Substitutions in an antibody Fv directed at a PASTA domain-containing protein

The target was a PASTA domain-containing protein from Actinomycetota, possibly a single domain of it: MANTRVHRLISDGPPIRTWVMPDLGGLGRQRAESWVEDSGFRVTVRQVRITGRPAGTVVGQLPLAGYPIRSNDIVELTVAR

The starting binder was an antibody Fv, with each chain numbered sequentially: VH: EVQLEQSGAELMKPGASVKISCKATGYTSSSNYIEWIKQRPGHSLEWIGEIDIEERWTYYNEKVKGKVTFTADASSNTAYMQLSSLTSEDSAVYYCARDEVGGYYWGQGTTLTVSS VL: DIELTQSPATLSVTPGDSVSLSCRASQSVSSFLHWYQQKSHESPRLLIKYSSLSISGIPSRFSGSGSGTDFTLSINSVETEDFGVYFCQQVLNNPLTFGGGTKLDIK

Backbone model:
């Protein structure tokens, strides 16, 4: 039996989505938050003073880019002010 | 439900300045940005930039440097875009827009005509 | 700036046909691409968010796919109210940019 059909039969409820965290650095706060919330994650924002970075720009994130994230996980965005 | 109401059409002479308003109503998500988009007849949409109504952070497309100024009044949830030194190339429909969870909302557009 | 190239420029179809509209980015935008419909003398309307996210209130005949540089908007069984211009927009890098549009004409 093809592995695809076996995996489909094993998953008898809604699949738990696991995503790879994208690099949100450099995005404006609005777009980063929109992506996080529309993807089904929760978001918190903290602001930091950083010279040389445009105000309202994402300068940090948790989870880091490339790490796994699941539905309802919390994403922390650090935004330049 | 989010709604964006823009000020009415404007007929202006070259060299003048004009200010277009965009009032947002309804609940918003965790940020309060208003984006501005230009559409000339027969052209695609051109993103002008954005302003955070609460924090007043702005981003301007380099192509509009010196032409456009964003302001906002947080108490009325209203954003403004001022265009200065008008030329015929500024004749367009100008939209405000707003990103929300599960949606992206546009104002009805403000037609600006610049003619001698 | 990231350029978005839409093809074809114009499509003429009979109601009931299924169509695919293409949007290609000059560099990867991951899934950060939206699709809009604009009818004559109206504001654009969001159809698809982040390449493939369905929007409440949009008919299910609209669907999106793709990531990176190649994106497709599919309309299954086109209806007469679907005529208009369709735009893609990348929302990854400032300045945000739109494609040139695909005009859908209904015969």
């Amino acid at each position: 039996m093809a592995n695809t059909r076996v995996h489909r039969l094993i998953s008898d409820g809604p699949p738990i989505r696991t995503w790879v965290m994208p690099d949100l650095g450099g995005l404006g706060r609005q777009r980063a938050e929109s992506w996080v919330e529309d993807s089904g994650f929760r978001v918190t924002v903290r602001q930091v003073r950083i010279t040389g970075r445009p105000a309202g720009t994402v300068v940090g994130q948790l989870p880091l880019a490339g790490y796994p994230i699941r539905s309802n996980d919390i994403v922390e965005l650090t935004v330049a002010r | 439900e989010v709604q964006l109401e823009q000020s009415g059409a404007e007929l202006m002479k070259p060299g003048a300045s004009v200010k277009i308003s965009c009032k947002a109503t309804g609940y918003t998500s965790s940020s309060n940005y208003i984006e501005w988009i230009k559409q000339r007849p027969g052209h695609s949409l051109e993103w002008i930039g954005e302003i955070d109504i609460e924090e007043r952070w702005t981003y301007y497309n380099e192509k509009v440097k010196g032409k456009v100024t964003f302001t906002a009044d947080a108490s009325s949830n209203t954003a403004y875009m001022q265009l200065s030194s008008l030329t015929s190339e500024d004749s367009a429909v100008y939209y405000c827009a707003r990103d929300e969870v599960g949606g992206y909302y546009w104002g009805q557009g403000t037609t600006l005509t610049v003619s001698s | 700036d990231i350029e978005l190239t839409q093809s074809p420029a114009t499509l003429s179809v009979t109601p009931g046909d299924s169509v695919s509209l293409s949007c290609r980015a000059s560099q990867s935008v991951s899934s950060f691409l939206h699709w809009y419909q604009q009818k004559s003398h109206e504001s654009p309307r969001l159809l698809i968010k982040y390449s493939s996210l369905s929007i409440s209130g949009i008919p299910s005949r609209f669907s999106g796919s793709g990531s990176g540089t190649d994106f497709t908007l599919s309309i299954n069984s086109v209806e007469t109210e679907d005529f208009g211009v369709y735009f893609c927009q990348q929302v990854l890098n400032n300045p945000l940019t739109f494609g040139g549009g695909t005009k859908l004409d209904i015969k």

The site centred on a target helix carrying Gln30, Arg31, Glu33, Ser34, Trp35, Glu37 and Asp38, flanked by a loop around Leu27 and by neighbouring strands. The heavy chain met target Gln30, Glu33 and Glu37, and its Trp57 lay against a patch including target Gln47 and Val79. The light chain covered target Leu27 and Trp35, and both chains reached Arg31, Ser34 and Asp38. All structures and effects on binding described here were computed from predicted complexes, and none was measured.

1. The first mutant was heavy-chain E55A/D99N, and predicted binding was essentially unaffected. Heavy-chain Glu55 had only grazed target Gln47, and alanine made no lasting contact. At heavy-chain position 99, asparagine kept the hydrogen bond to target Ser34 and removed a negative charge near target Asp38, but no longer rested against Gln30. Hydrogen bonds from light-chain Lys49 to target Ser34 and from light-chain Asn94 to target Arg31 also disappeared. Gains and losses may have cancelled, and the starting Fv remained the working design.

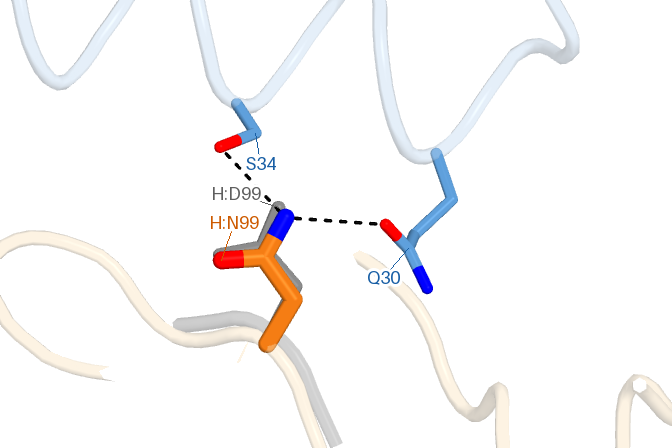
Heavy-chain D99N beside target Gln30 and Ser34, with the old side chain in gray, the new one in orange and target residues in blue. In every panel, a dashed line is a polar contact in that particular model; the description keeps to bonds found in a majority of the models.

2. Introduced together, heavy-chain S30D and light-chain N94P were a severe setback for predicted binding. The original serine had hydrogen-bonded to target Glu33, and the asparagine to target Arg31. The mutant could not be placed reliably, so its contacts were unknown. Aspartate might have been repelled by Glu33, while proline lacks the amide side chain and constrains the backbone. Either could have been responsible, and both were dropped.

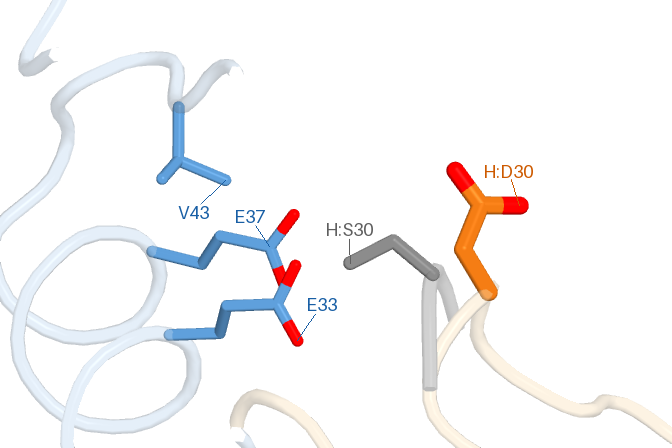
Heavy-chain S30D with target Glu33, Glu37 and Val43.

3. With light-chain F32L, predicted affinity fell sharply. The phenylalanine had lain against target Leu27 and Trp35, and with leucine no dependable binding mode emerged. Since leucine is also hydrophobic, this patch probably needed the reach and flat face of an aromatic ring. The phenylalanine stayed.

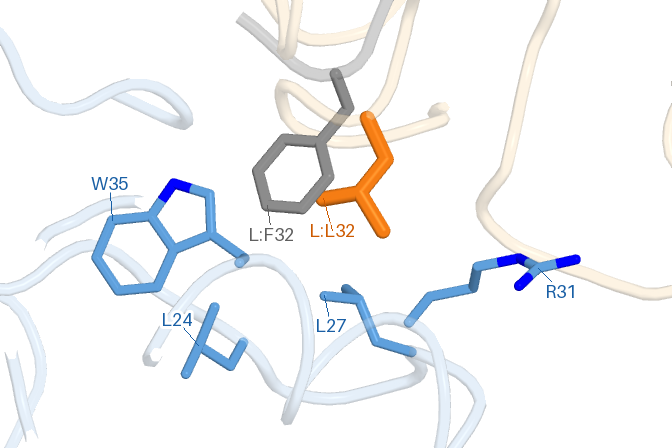
Light-chain F32L with target Leu24, Leu27, Arg31 and Trp35.

4. Between the working design and the mutant with heavy-chain S30E and light-chain L96W, the better predicted binder was the working design. The serine had bonded to target Glu33 and the leucine had rested against target Arg31, but the mutant's placement was too uncertain to read. An acid near Glu33 was again a suspect, though tryptophan could equally have crowded Arg31.

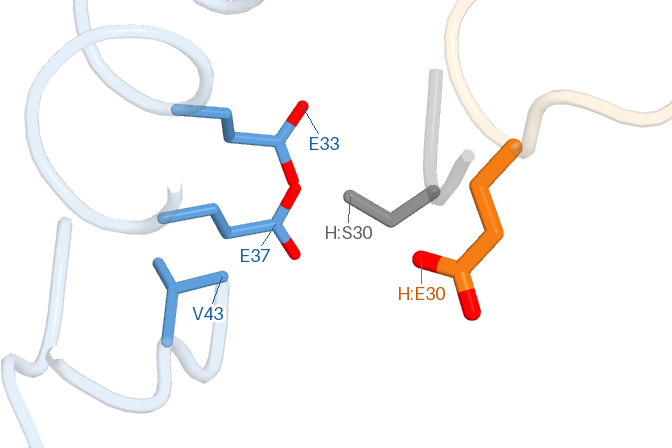
Heavy-chain S30E with target Glu33, Glu37 and Val43.

5. Heavy-chain D99N was next examined alone, and it enhanced predicted binding. Aspartate had touched target Gln30 and bonded to Ser34, with its charge close to that of target Asp38. Asparagine hydrogen-bonded to both Gln30 and Ser34, although light-chain Lys49 lost its own bond to Ser34. The neutral amide presumably relieved repulsion while adding a hydrogen-bond donor, and the comparison suggested that heavy-chain E55A had offset this benefit in mutant 1. This became the working design.

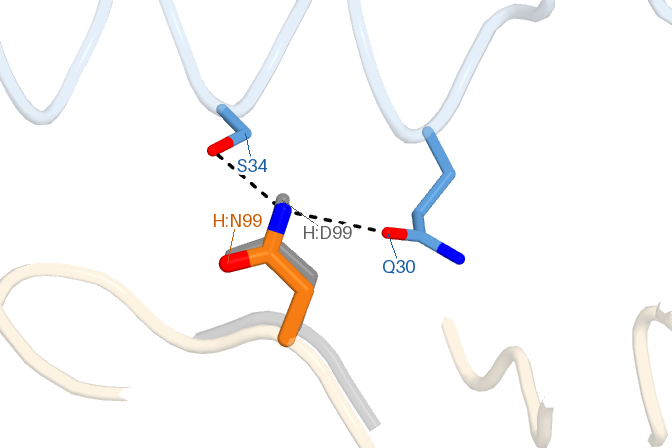
Heavy-chain D99N with target Gln30 and Ser34.

6. Introduced into that background, heavy-chain S30K was an improvement for predicted binding. The serine by now had no persistent contact, whereas the longer lysine reached the backbone of target Val43 with a hydrogen bond. A positive charge may also have suited the nearby target Glu33 and Glu37, although no salt bridge was seen. That would fit the poor showing of the paired mutants with acids here. The lysine was carried forward.

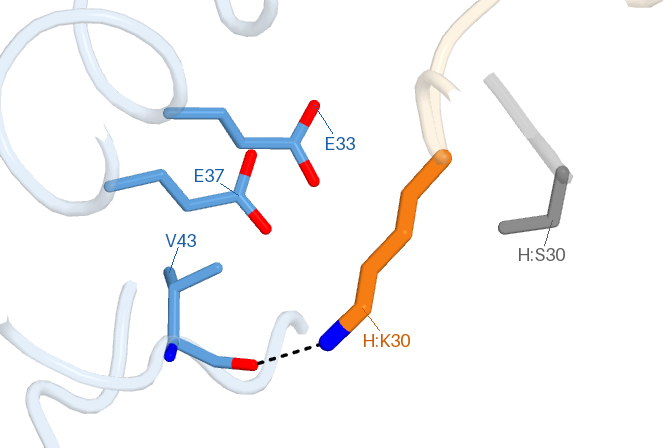
Heavy-chain S30K with target Glu33, Glu37 and Val43.

7. With heavy-chain Y104P, computed affinity dropped steeply. The tyrosine had only brushed target Arg31, yet the mutant gave no trustworthy complex. So small a contact hardly explained the loss. More likely the tyrosine supported CDR-H3, or proline distorted that loop, and the substitution was discarded.

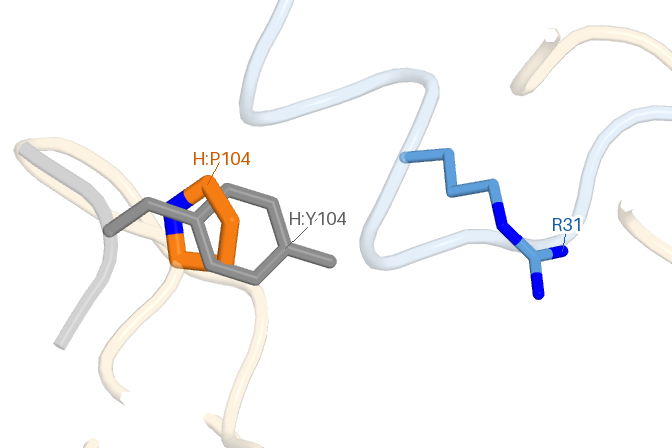
Heavy-chain Y104P with target Arg31.

8. Of the working design and heavy-chain N99D/E100Q, the working design was predicted to bind better. The restored aspartate still touched target Gln30 and bonded to Ser34, but its hydrogen bond to Gln30 involved backbone, and its charge again sat near target Asp38. Heavy-chain Glu50 also lost a hydrogen bond to target Gln30. Heavy-chain residue 100 merely skimmed target Asp38 as either glutamate or glutamine. Read alongside mutant 5, this suggested that position 99 was where the charge mattered.

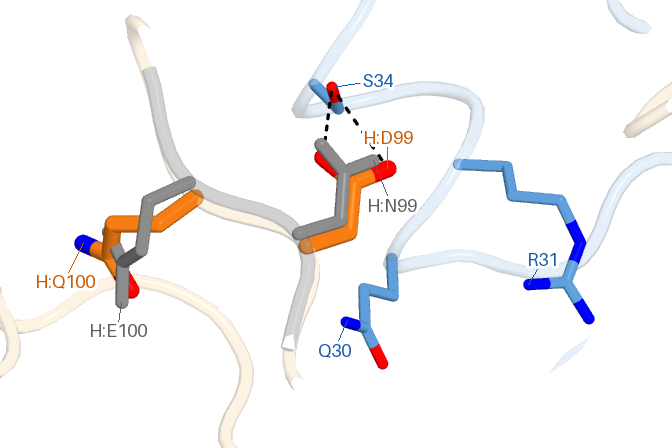
Heavy-chain N99D/E100Q with target Gln30, Arg31 and Ser34.

9. The next mutant combined heavy-chain G102L with light-chain K49S, and predicted binding was greatly diminished. Both original residues had held target Asp38, the glycine through a backbone hydrogen bond and the framework lysine through packing and a salt bridge. The new complex could not be modelled with confidence. Serine cannot replace that salt bridge, but leucine beside a carboxylate may also have contributed. Neither was kept.

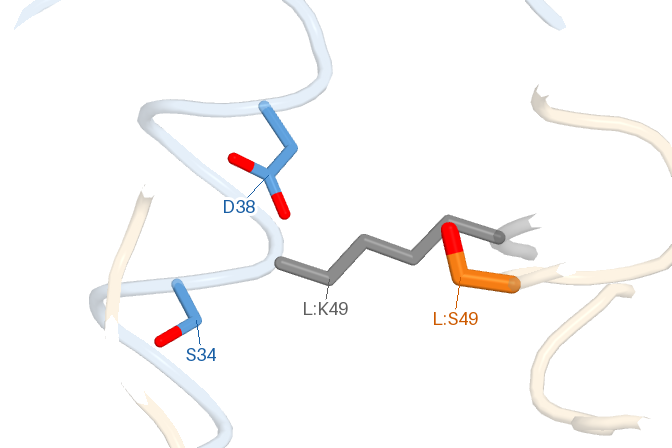
Light-chain K49S with target Ser34 and Asp38.

10. Heavy-chain Y104W with light-chain V91L was a major setback for modelled binding. Both original side chains lay at the fringe of target Arg31, and the mutant had no reliable placement. Those faint contacts did not account for the result. Enlarging both residues may have crowded the junction between the chains, and the working design stood.

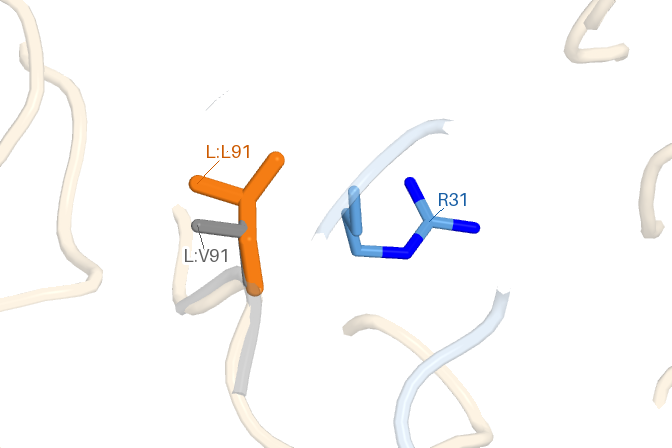
Light-chain V91L, laid onto the earlier design's pose, with target Arg31.

11. With light-chain S31N/F32N, predicted affinity fell a long way. Light-chain Ser31 had no regular contact, while its neighbour Phe32 lay against target Leu24, Leu27 and Trp35. No credible complex was obtained. Mutant 3 made loss of the ring the likelier cause, since a small polar amide would cover this hydrophobic patch poorly. The pair was dropped.

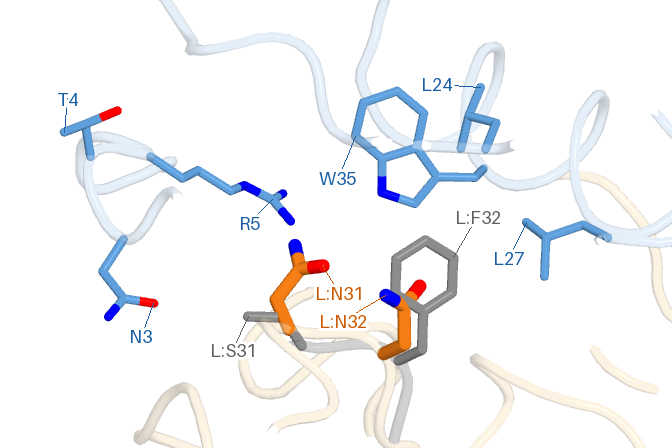
Light-chain S31N/F32N with target residues including Leu24, Leu27 and Trp35.

12. Set against heavy-chain G102N, the working design was the stronger predicted binder. Asparagine preserved the backbone hydrogen bond that glycine had made to target Asp38, and its side chain added no contact. The contacts therefore left the decline unexplained.

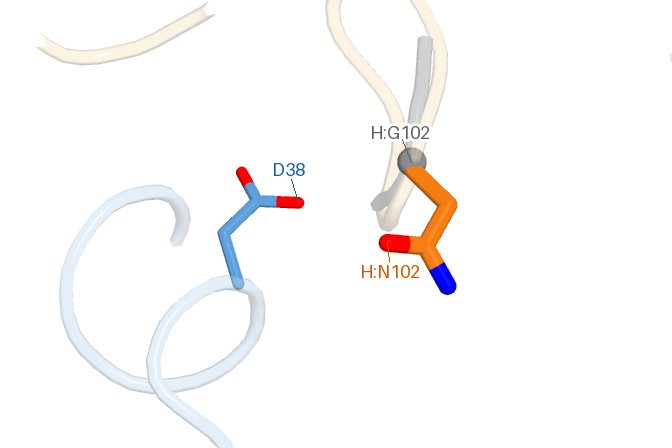
Heavy-chain G102N with target Asp38.

13. Light-chain L53M/L92R was examined next, and it strengthened predicted binding. Light-chain Leu92 had scarcely reached target Leu27, whereas arginine lay along it and hydrogen-bonded to the backbone of target Asp23 and Gly25. Light-chain Met53 rested against target Asp38 much as leucine had. Light-chain Tyr50 gained a hydrogen bond to target Asp38 and gave up its packing against Ser34. Arginine's long stem and donor-rich tip seemed well matched to the target loop, but neither substitution was tested alone. Both entered the working design.

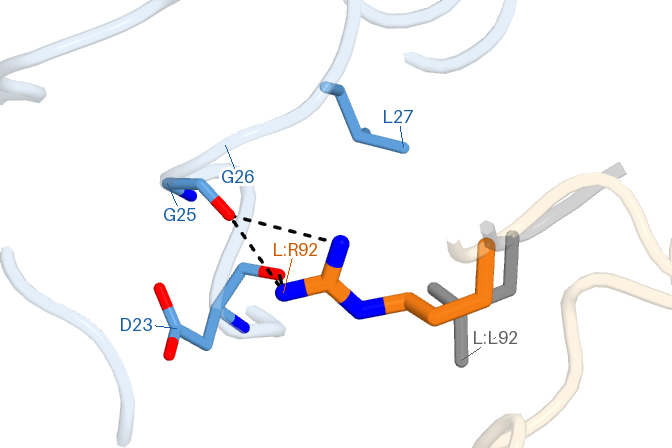
Light-chain L92R with target Asp23, Gly25, Gly26 and Leu27.

14. Heavy-chain R56G was a neutral change for predicted binding. Neither arginine nor glycine engaged the target consistently, so this side chain apparently contributed little, despite sitting next to heavy-chain Trp57. The working design kept the arginine.

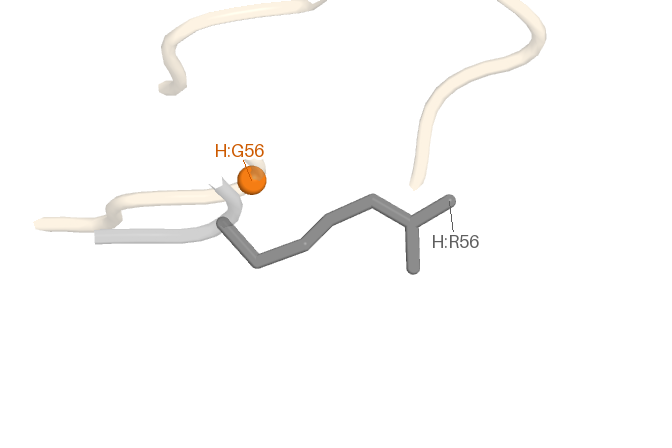
Heavy-chain R56G, with no target residue close enough to be drawn.

15. With heavy-chain G102K and light-chain V91I, predicted affinity rose. Isoleucine settled against target Arg31, where valine had made only glancing contact with Arg31 and Leu27. Lysine kept the backbone hydrogen bond to target Asp38, and its charge may have suited that acidic end of the helix better than leucine or asparagine, though no salt bridge appeared. The credit could not be divided, but glycine was evidently not essential. Both substitutions were carried forward.

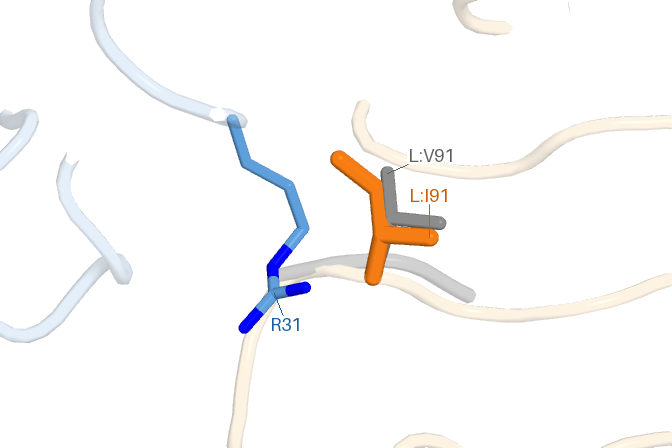
Light-chain V91I with target Arg31.

16. Of the working design and light-chain F32Y, the predictions favored the working design. Tyrosine still covered target Leu27 and Trp35 and gained a hydrogen bond to the backbone of Asp23, but lost phenylalanine's contact with Leu24. Light-chain Lys49 gained packing against target Asp38. Meanwhile heavy-chain Ser31 lost hold of target Gln30 and Glu33, and heavy-chain Trp57 of target Gln47. Accommodating the hydroxyl may have nudged the Fv, costing more than the new bond returned.

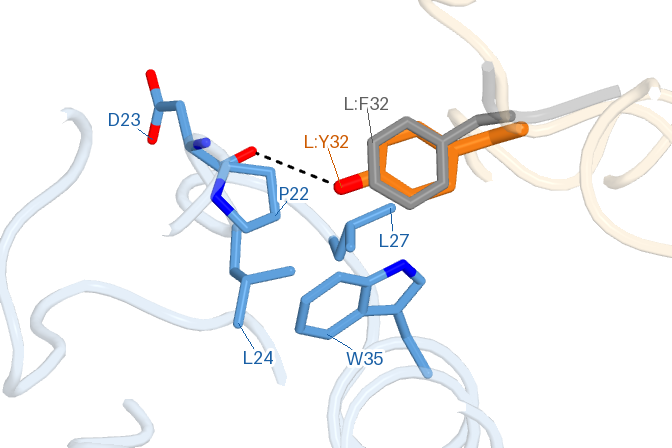
Light-chain F32Y with target Pro22, Asp23, Leu24, Leu27 and Trp35.

17. Heavy-chain E35W was examined, and it markedly diminished predicted binding. The glutamate had hydrogen-bonded to target Gln30, whereas tryptophan found no stable contact and the Fv shifted on the target. Light-chain Lys49 and Met53 gained packing against target Asp38 and Ser39, respectively. However, heavy-chain Ser31 lost its contacts with target Gln30 and Glu33, and heavy-chain Trp57 left target Gln47. The bulky ring probably disrupted the polar pocket around Gln30, and it was not kept.

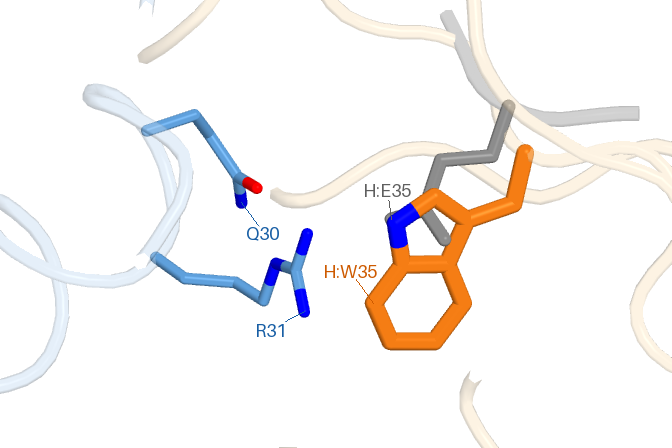
Heavy-chain E35W with target Gln30 and Arg31.

The best design overall was mutant 15, carrying heavy-chain S30K/D99N/G102K and light-chain L53M/V91I/L92R. It had a confidently modelled interface and was predicted to bind far better than the starting Fv. Its sequence was: VH: EVQLEQSGAELMKPGASVKISCKATGYTSKSNYIEWIKQRPGHSLEWIGEIDIEERWTYYNEKVKGKVTFTADASSNTAYMQLSSLTSEDSAVYYCARNEVKGYYWGQGTTLTVSS VL: DIELTQSPATLSVTPGDSVSLSCRASQSVSSFLHWYQQKSHESPRLLIKYSSMSISGIPSRFSGSGSGTDFTLSINSVETEDFGVYFCQQIRNNPLTFGGGTKLDIK

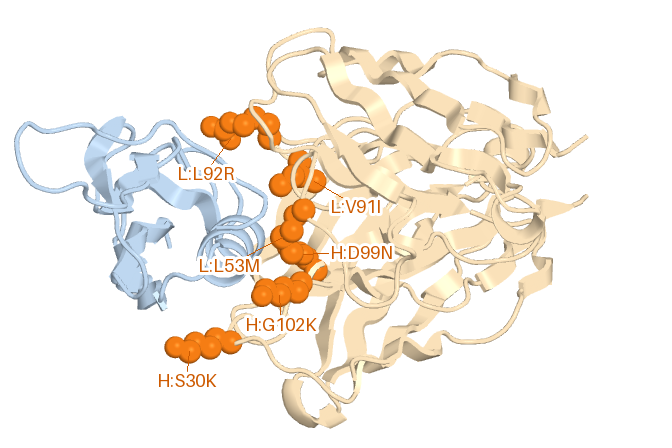
The whole final complex, with the target in pale blue, the binder in pale orange and the side chains that differ from the start as orange spheres.

Taken together, the predictions favored a polar pocket for target Gln30, formed by heavy-chain Ser31, Tyr33, Glu35, Glu50 and a neutral amide at position 99. Target Arg31 was held by a salt bridge from heavy-chain Glu50, a hydrogen bond from light-chain Asn94 and aliphatic packing from light-chain Ile91 and Leu96. Target Asp38 was met by the charge of light-chain Lys49, the hydroxyl of light-chain Tyr50 and the backbone of heavy-chain residue 102. Aromatic rings covered the flanks, with heavy-chain Trp57 on the patch around target Val79 and light-chain Phe32, preferred to every replacement tried, on target Leu24, Leu27 and Trp35.

At the rim, the predictions leaned toward long basic side chains. Heavy-chain Lys30 helped on its own, though its bond to target Val43 did not persist in the final model. Light-chain Arg92, which reached target Gly25 and Leu27, and heavy-chain Lys102 were supported only as members of pairs. The predictions argued against an acid at heavy-chain 99, tryptophan at heavy-chain 35, asparagine at heavy-chain 102 and proline at heavy-chain 104. More tentatively, they disfavored acids at heavy-chain 30 and removal of the light-chain lysine that paired with target Asp38.